# Side-chain recognition between a minibinder and SdhE

The target is the FAD assembly factor SdhE from Pelagibacterium: MTDPQSIEMRRKRALYRAQHRGTQEMDILIGGFVADHLDTLDAEMLDRLEALMDHEETDLQAWLMGQSAIPDNTDRDLIDTIRNHKISQN

The starting design is a 92-residue minibinder: SNSSRDIRTYMIMADLLKGAVVYLKENYPKSAKKVEKELGDLIKKGELNDKELLKVYRTFKKILSPKMRKEMKDNEFDVFFDHLEKVEKRLQ

Structure prediction before any mutation:
């Protein structure tokens, strides 16, 4: 499907964004999560992932690496899910 | 591997090109015809390498105004144009 608003194209764009973070560590962390869940990402999860990936990279990295507290106005549950996904892979 | 990610990116970009052409057919049909004429069979490919992507970007810049390209970026083609820009910088 070539519709830019289709769920399939949203998933592909999300995967691209997740895998092109600028550091290997972030590519693996967010990119790995998105790649492993790609075929199950629904519109709600894509909305959450897109908003998460819009944060400043150094903030997002600090939250995901446990280097600073996760703010209340941020998707803490998604950050925890991504972090726990990486831990479960080890 | 990096090679596996590169191939996937080439495939994603090919799909995004097809979507971009559909967008143009719906909103700017005269521009769509010019893009289709210039790019030909590239639009049908399942993946596009860096040289082919450079031709895609140059074609879009030639046929579409900066305002039209910004409109497309605001309508789900940000990844498409951002990657094309990266390819152009890399090959210059």

The site is a largely helical stretch near the target's N-terminus, where basic K12, R13 and R17 lie among M9, Y16, Q19 and H20. Helix 1 of the starting binder runs along it, contributing R5, T9, I12, D15 and L16. Binder E76, in a loop, and F77, V79 and H83, in helix 5, complete the interface.

All structures here, and every gain, loss or absence of change, are computed rather than measured. Each mutant is made from and compared with the current lead, which at first is the starting design.

## 1. R5Q

R5Q, in binder helix 1, is predicted to impair binding. The arginine forms a salt bridge with target D27, hydrogen-bonds to the backbone of target Q19 and lies against target Q19 and H20. With glutamine, the binder cannot be placed reliably. A shorter, neutral side chain cannot make the ion pair, which suggests that reach and charge help anchor this end of the interface. R5 stays.

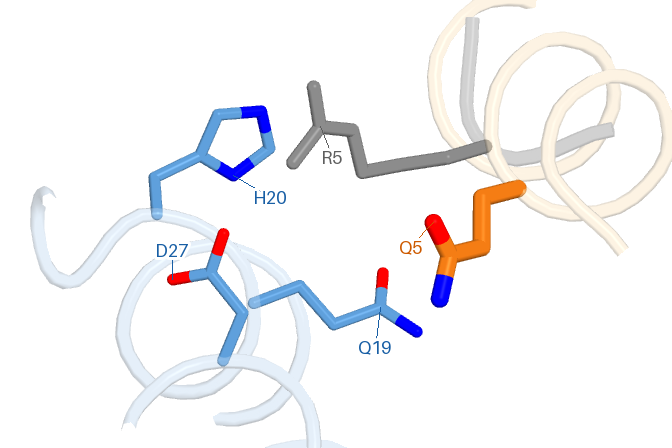
Binder R5Q near target Q19, H20 and D27, with the old side chain gray, the new one orange and target residues blue. These views use one predicted model apiece and draw its polar contacts as dashes; the text follows the consensus of the predictions, so the two can differ.

## 2. E76Y

The loop substitution E76Y is expected to enhance affinity. Glutamate touches target P4 and pairs with target R13, whereas tyrosine rests against target R10 and R13. Arginine offers a flat guanidinium group and an aliphatic stem, both suitable partners for an aromatic ring.

The binder also shifts. Its T9 leaves target Y16 and hydrogen-bonds to target H20, its I12 moves from target K12 to Y16, its F77 reaches target M9, and its R5 stops leaning on target Q19. The gain may owe as much to this rearrangement as to the ring. This mutant becomes the current lead.

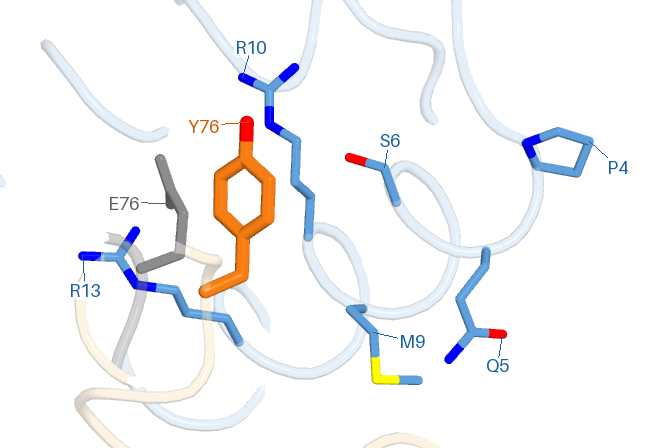
Binder E76Y with target P4, M9, R10 and R13 among the surrounding residues.

## 3. I12L/D15Q

The helix 1 pair I12L/D15Q scores above the current lead. Leucine keeps the isoleucine's contacts with target L15 and Y16 and adds target K12. Binder residue 15 lies against that same lysine as either aspartate or glutamate's neutral counterpart, glutamine. Leucine's more distant branch point and glutamine's extra length may both help enclose the lysine's stem, but their contributions cannot be separated. Both are carried forward.

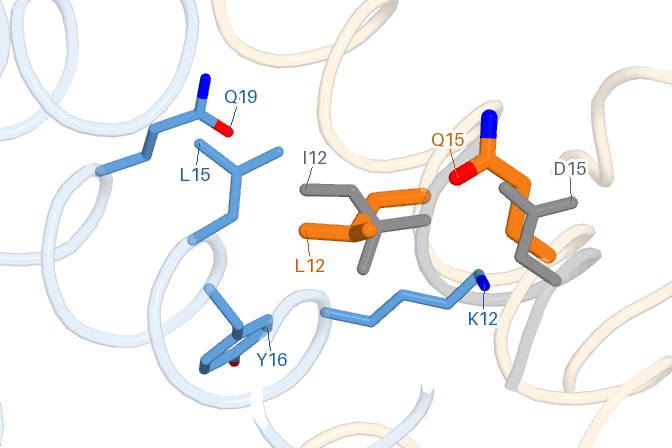
Binder I12L/D15Q beside target K12, L15, Y16 and Q19.

## 4. L16F

L16F, also in helix 1, is superior by the score. In the current lead, the leucine touches only target K12, while phenylalanine spans target M9 and K12. The broader nonpolar face plausibly covers more of the surface formed by the methionine and the lysine's hydrocarbon chain. F16 joins the current lead.

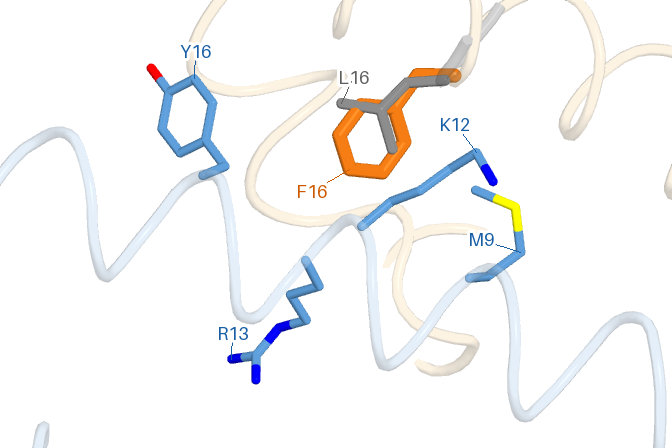
Binder L16F among target M9, K12, R13 and Y16.

## 5. S4H

S4H, near the start of binder helix 1, is expected to reduce affinity. Neither serine nor histidine makes a persistent contact with the target, so the interface offers no explanation. Serine is retained.

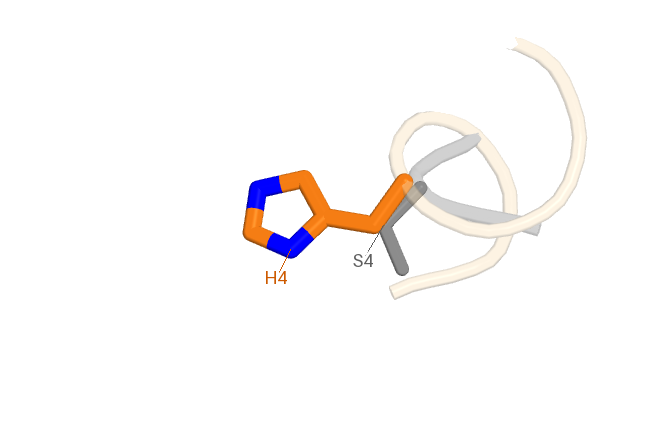
Binder S4H, with no target residue close enough to be drawn.

## 6. A14S

A14S is predicted to improve binding. This helix 1 position has no lasting contact with the target before or after the substitution, but neighboring binder M13 now meets target Y16. The benefit is presumably indirect, perhaps a small adjustment in how the helix sits. The current lead takes on S14.

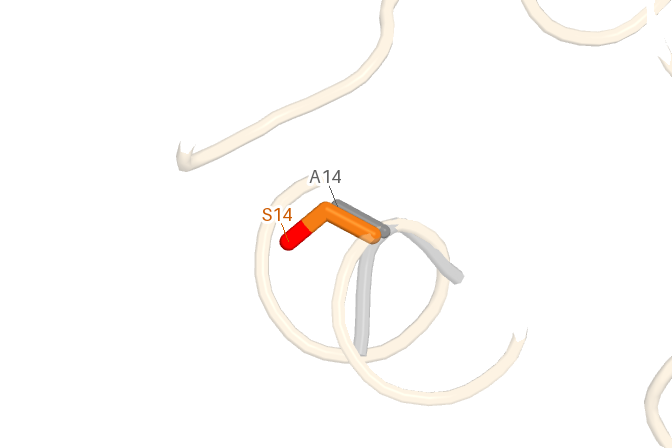
Binder A14S, with no target residue within drawing range.

## 7. M13K/D78G

M13K/D78G, which alters helices 1 and 5 together, scores far below the current lead. Binder M13 lies against target Y16, and binder D78 both touches target R13 and forms a salt bridge with it. The mutant has no dependable docked arrangement. Lysine brings positive charge to an already basic site, while glycine removes an ion pair and tends to destabilize a helix. Either could be responsible, and neither is kept.

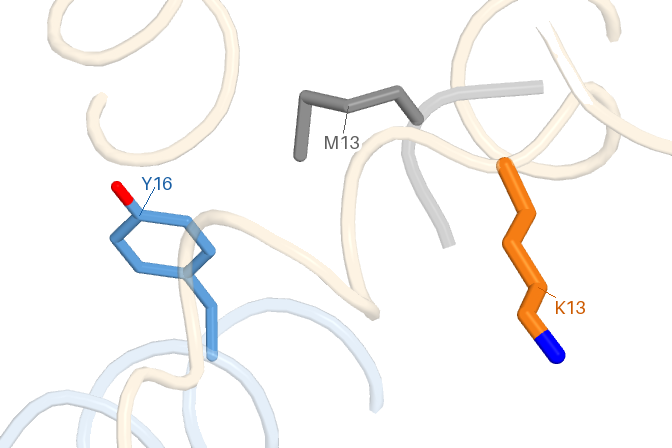
Binder M13K near target Y16, with the mutant laid onto the earlier design's pose.

## 8. R8Q

R8Q, in helix 1, is inferior by the score. Arginine only grazes target Q19, whereas glutamine hydrogen-bonds to it, so the contacts do not account for the loss. In general, an exposed hydrogen bond can be worth little because both partners already bond well to water. R8 remains.

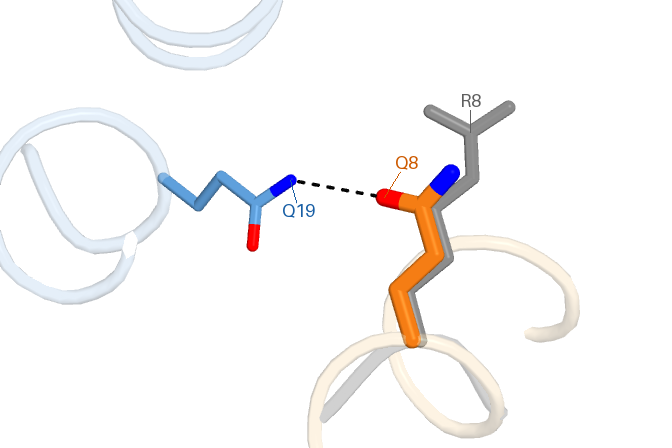
Binder R8Q beside target Q19.

## 9. Y76F

Y76F, in the binder loop, is expected to reduce affinity greatly. Phenylalanine preserves the tyrosine's contacts with target M9, R10 and R13 and adds target P4. Elsewhere, binder F16 gains target Y16, binder K18 gains target T2, and binder F77 gains target P4.

Against this, binder M13 loses target Y16, and target Q5 loses both its hydrogen bond to the backbone of binder G19 and its contact with binder V22. The tyrosine hydroxyl has no identified hydrogen-bond partner, but it may help set the register of the whole interface. Tyrosine stays.

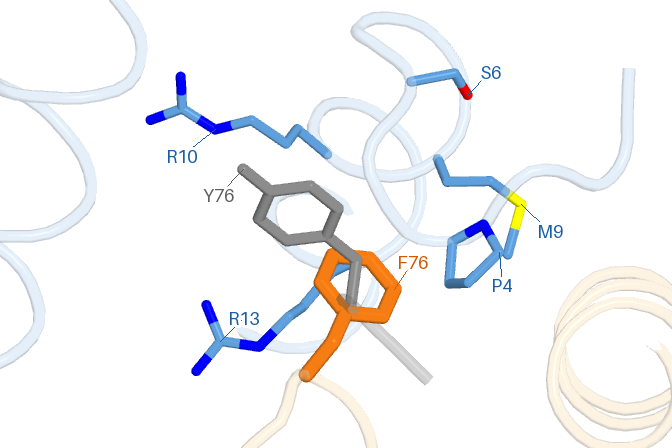
Binder Y76F among target P4, S6, M9, R10 and R13.

## 10. M13F

M13F, in helix 1, is predicted to impair binding severely. Methionine contacts target Y16, but with phenylalanine the model finds no trustworthy placement for the binder. Hydrophobicity alone is evidently insufficient. The position may need a slender, flexible, uncharged chain, which would also fit the result with M13K/D78G. M13 is kept.

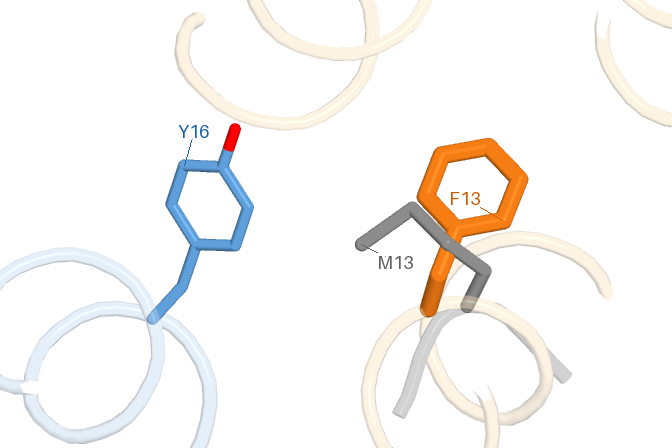
Binder M13F next to target Y16.

## 11. F16Y

The helix 1 mutant F16Y is far inferior by the score. In the current lead, phenylalanine lies against target M9, K12 and R13. Tyrosine retains target K12 and hydrogen-bonds to the backbone of target R13, but loses the close packing with M9 and R13. Accommodating the hydroxyl probably draws the ring off its nonpolar seat. The current lead keeps F16.

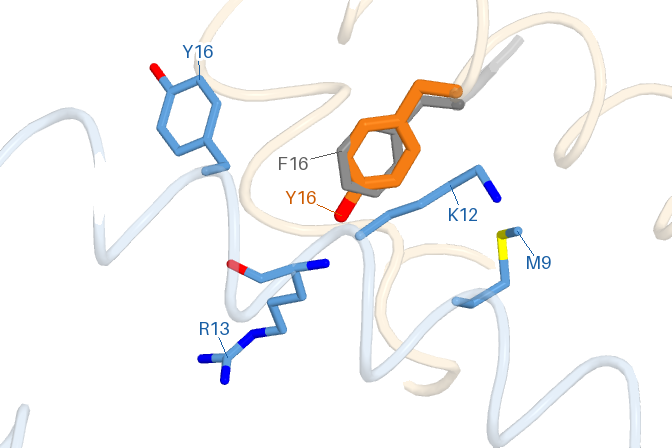
Binder F16Y with target M9, K12, R13 and Y16.

## 12. Q15N

Q15N, which shortens a helix 1 side chain by one methylene, scores far below the current lead. Both amides touch target K12, but binder G19 and V22 lose their hold on target Q5. Binder E26 also moves away from the like charge of target D3, with no evident compensation. Glutamine's length or greater helix propensity may keep this stretch aligned, a reading consistent with the earlier gain when it replaced the short aspartate alongside I12L. Q15 stays.

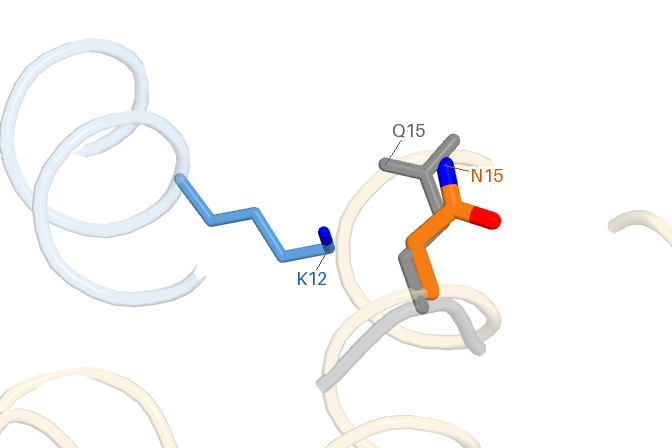
Binder Q15N beside target K12.

## 13. V79S

V79S, in binder helix 5, is expected to cause a large drop in affinity. Valine sits against target R13 and Y16, while the serine mutant yields no well-defined complex. A small polar group probably cannot replace the nonpolar bulk between the arginine stem and the tyrosine ring. Valine is retained.

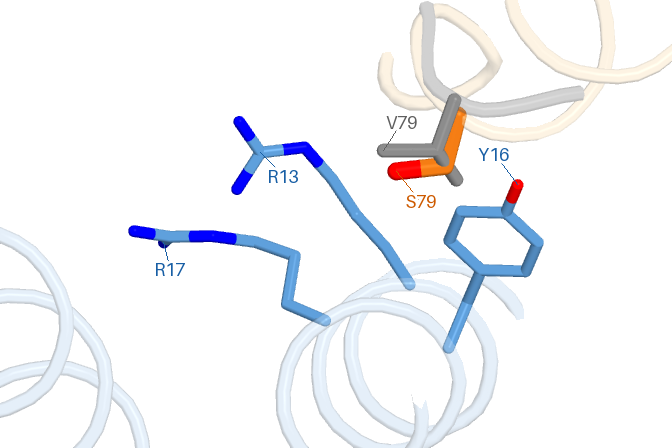
Binder V79S near target R13, Y16 and R17, with the mutant laid onto the earlier design's pose.

## 14. F77W

F77W, also in helix 5, is predicted to impair binding sharply. Either ring contacts target M9, but with tryptophan, binder Y76 loses target R13, binder V22 loses target Q5, and binder E26 withdraws from target D3. The larger indole may act as a wedge that disturbs the surrounding fit. F77 remains.

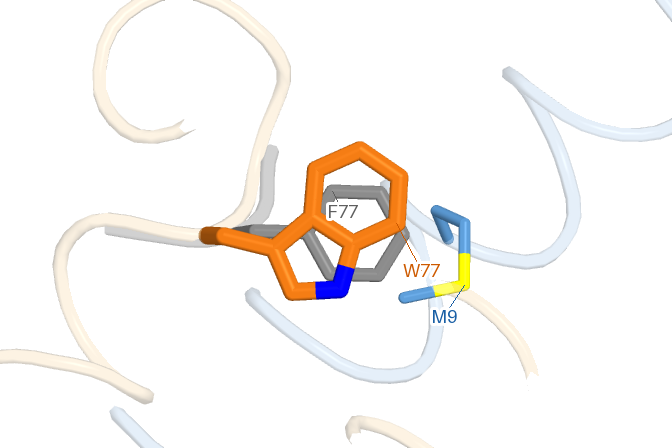
Binder F77W against target M9.

## 15. T9I/E26R

The helix 1 pair T9I/E26R scores below the current lead. Isoleucine still touches target H20 but cannot make the threonine's hydrogen bond to it, and binder L12 loses target L15. At binder position 26, arginine turns a like-charge encounter with target D3 into a salt bridge and also contacts target Q5. The lost interactions appear to outweigh the new ones, although this mutant alone cannot apportion the effect. Neither substitution is adopted.

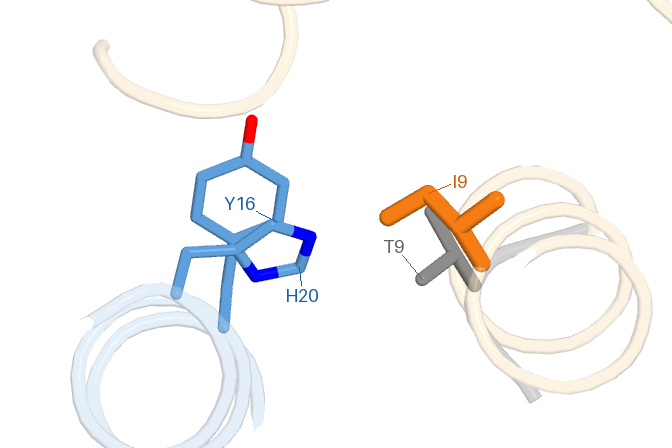
Binder T9I near target Y16 and H20.

## 16. D78N

D78N, in helix 5, is far inferior by the score. Aspartate lies against target R13 and forms a salt bridge with it, and with asparagine the binder's position becomes uncertain. Because the two side chains are nearly the same size, the negative charge is the likely requirement. Its removal could also explain much of the result with M13K/D78G. D78 is kept.

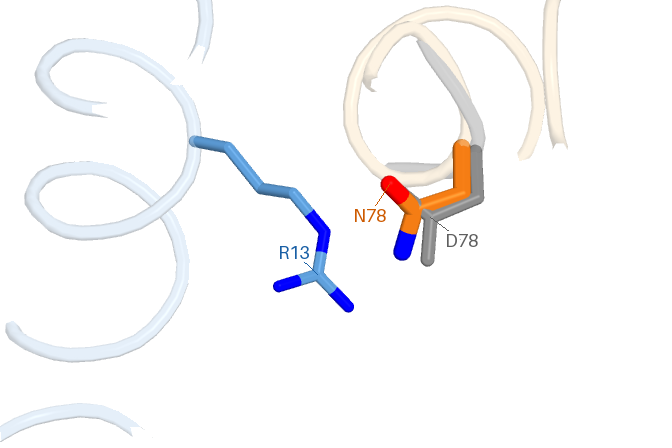
Binder D78N beside target R13, with the mutant laid onto the earlier design's pose.

## 17. F16H

F16H, in helix 1, is expected to reduce affinity substantially. Phenylalanine covers target M9, K12 and R13, whereas the smaller, more polar imidazole gives no reliable model of the complex. Phenylalanine outscores leucine, tyrosine and histidine here, which suggests that this position needs a ring both broad and nonpolar. F16 stays.

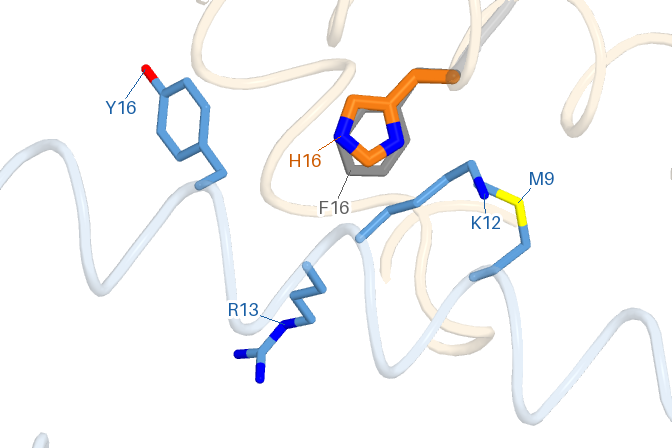
Binder F16H among target M9, K12, R13 and Y16, with the mutant laid onto the earlier design's pose.

## 18. E26R

E26R alone leaves predicted binding essentially unchanged. Repulsion between this helix 1 residue and target D3 gives way to a salt bridge, but an ion pair with a loop at the edge of the site may be too exposed to matter much. The result points to T9I as the likely liability in T9I/E26R. The current lead retains E26.

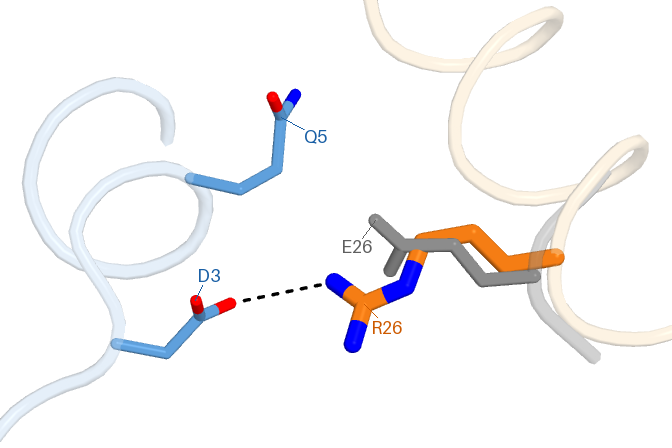
Binder E26R near target D3 and Q5.

## The resulting design

The best design overall carries I12L/A14S/D15Q/L16F/E76Y. It scores far above the starting design, and its interface is predicted with confidence.

Its sequence is: SNSSRDIRTYMLMSQFLKGAVVYLKENYPKSAKKVEKELGDLIKKGELNDKELLKVYRTFKKILSPKMRKEMKDNYFDVFFDHLEKVEKRLQ

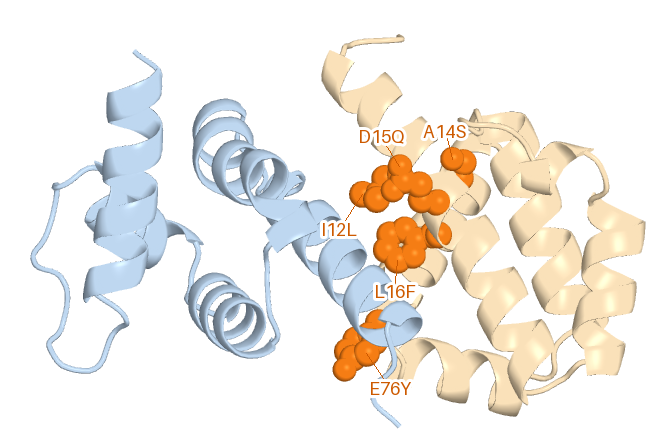
The whole final complex, with the target pale blue, the binder pale orange and side chains that differ from the start as orange spheres.

## What the target asks of a binder

The predictions favor close packing over target M9, Y16 and the long side chains of R10, K12 and R13. On the binder, this means a nonpolar phenylalanine at 16, tyrosine with its hydroxyl at 76, phenylalanine rather than tryptophan at 77, flexible methionine at 13 and hydrophobic valine at 79. Leucine at 12 and glutamine at 15 are favored together around target K12, and serine at 14 seems to help indirectly.

The favored polar anchors are binder D78 opposite target R13, binder R5 opposite target D27 and, by inference, binder T9 hydrogen-bonded to target H20. In the final model, binder H83 also hydrogen-bonds to target Y16, and binder G19 and V22 hold target Q5, though these positions are not varied.

The predictions argue against neutralizing binder R5 or D78, putting polar groups at 16 or 79, shortening 15, or adding bulk at 13 or 77. Nor do they reward a new polar bond for its own sake: those made from binder positions 8, 16 and 26 bring no computed gain.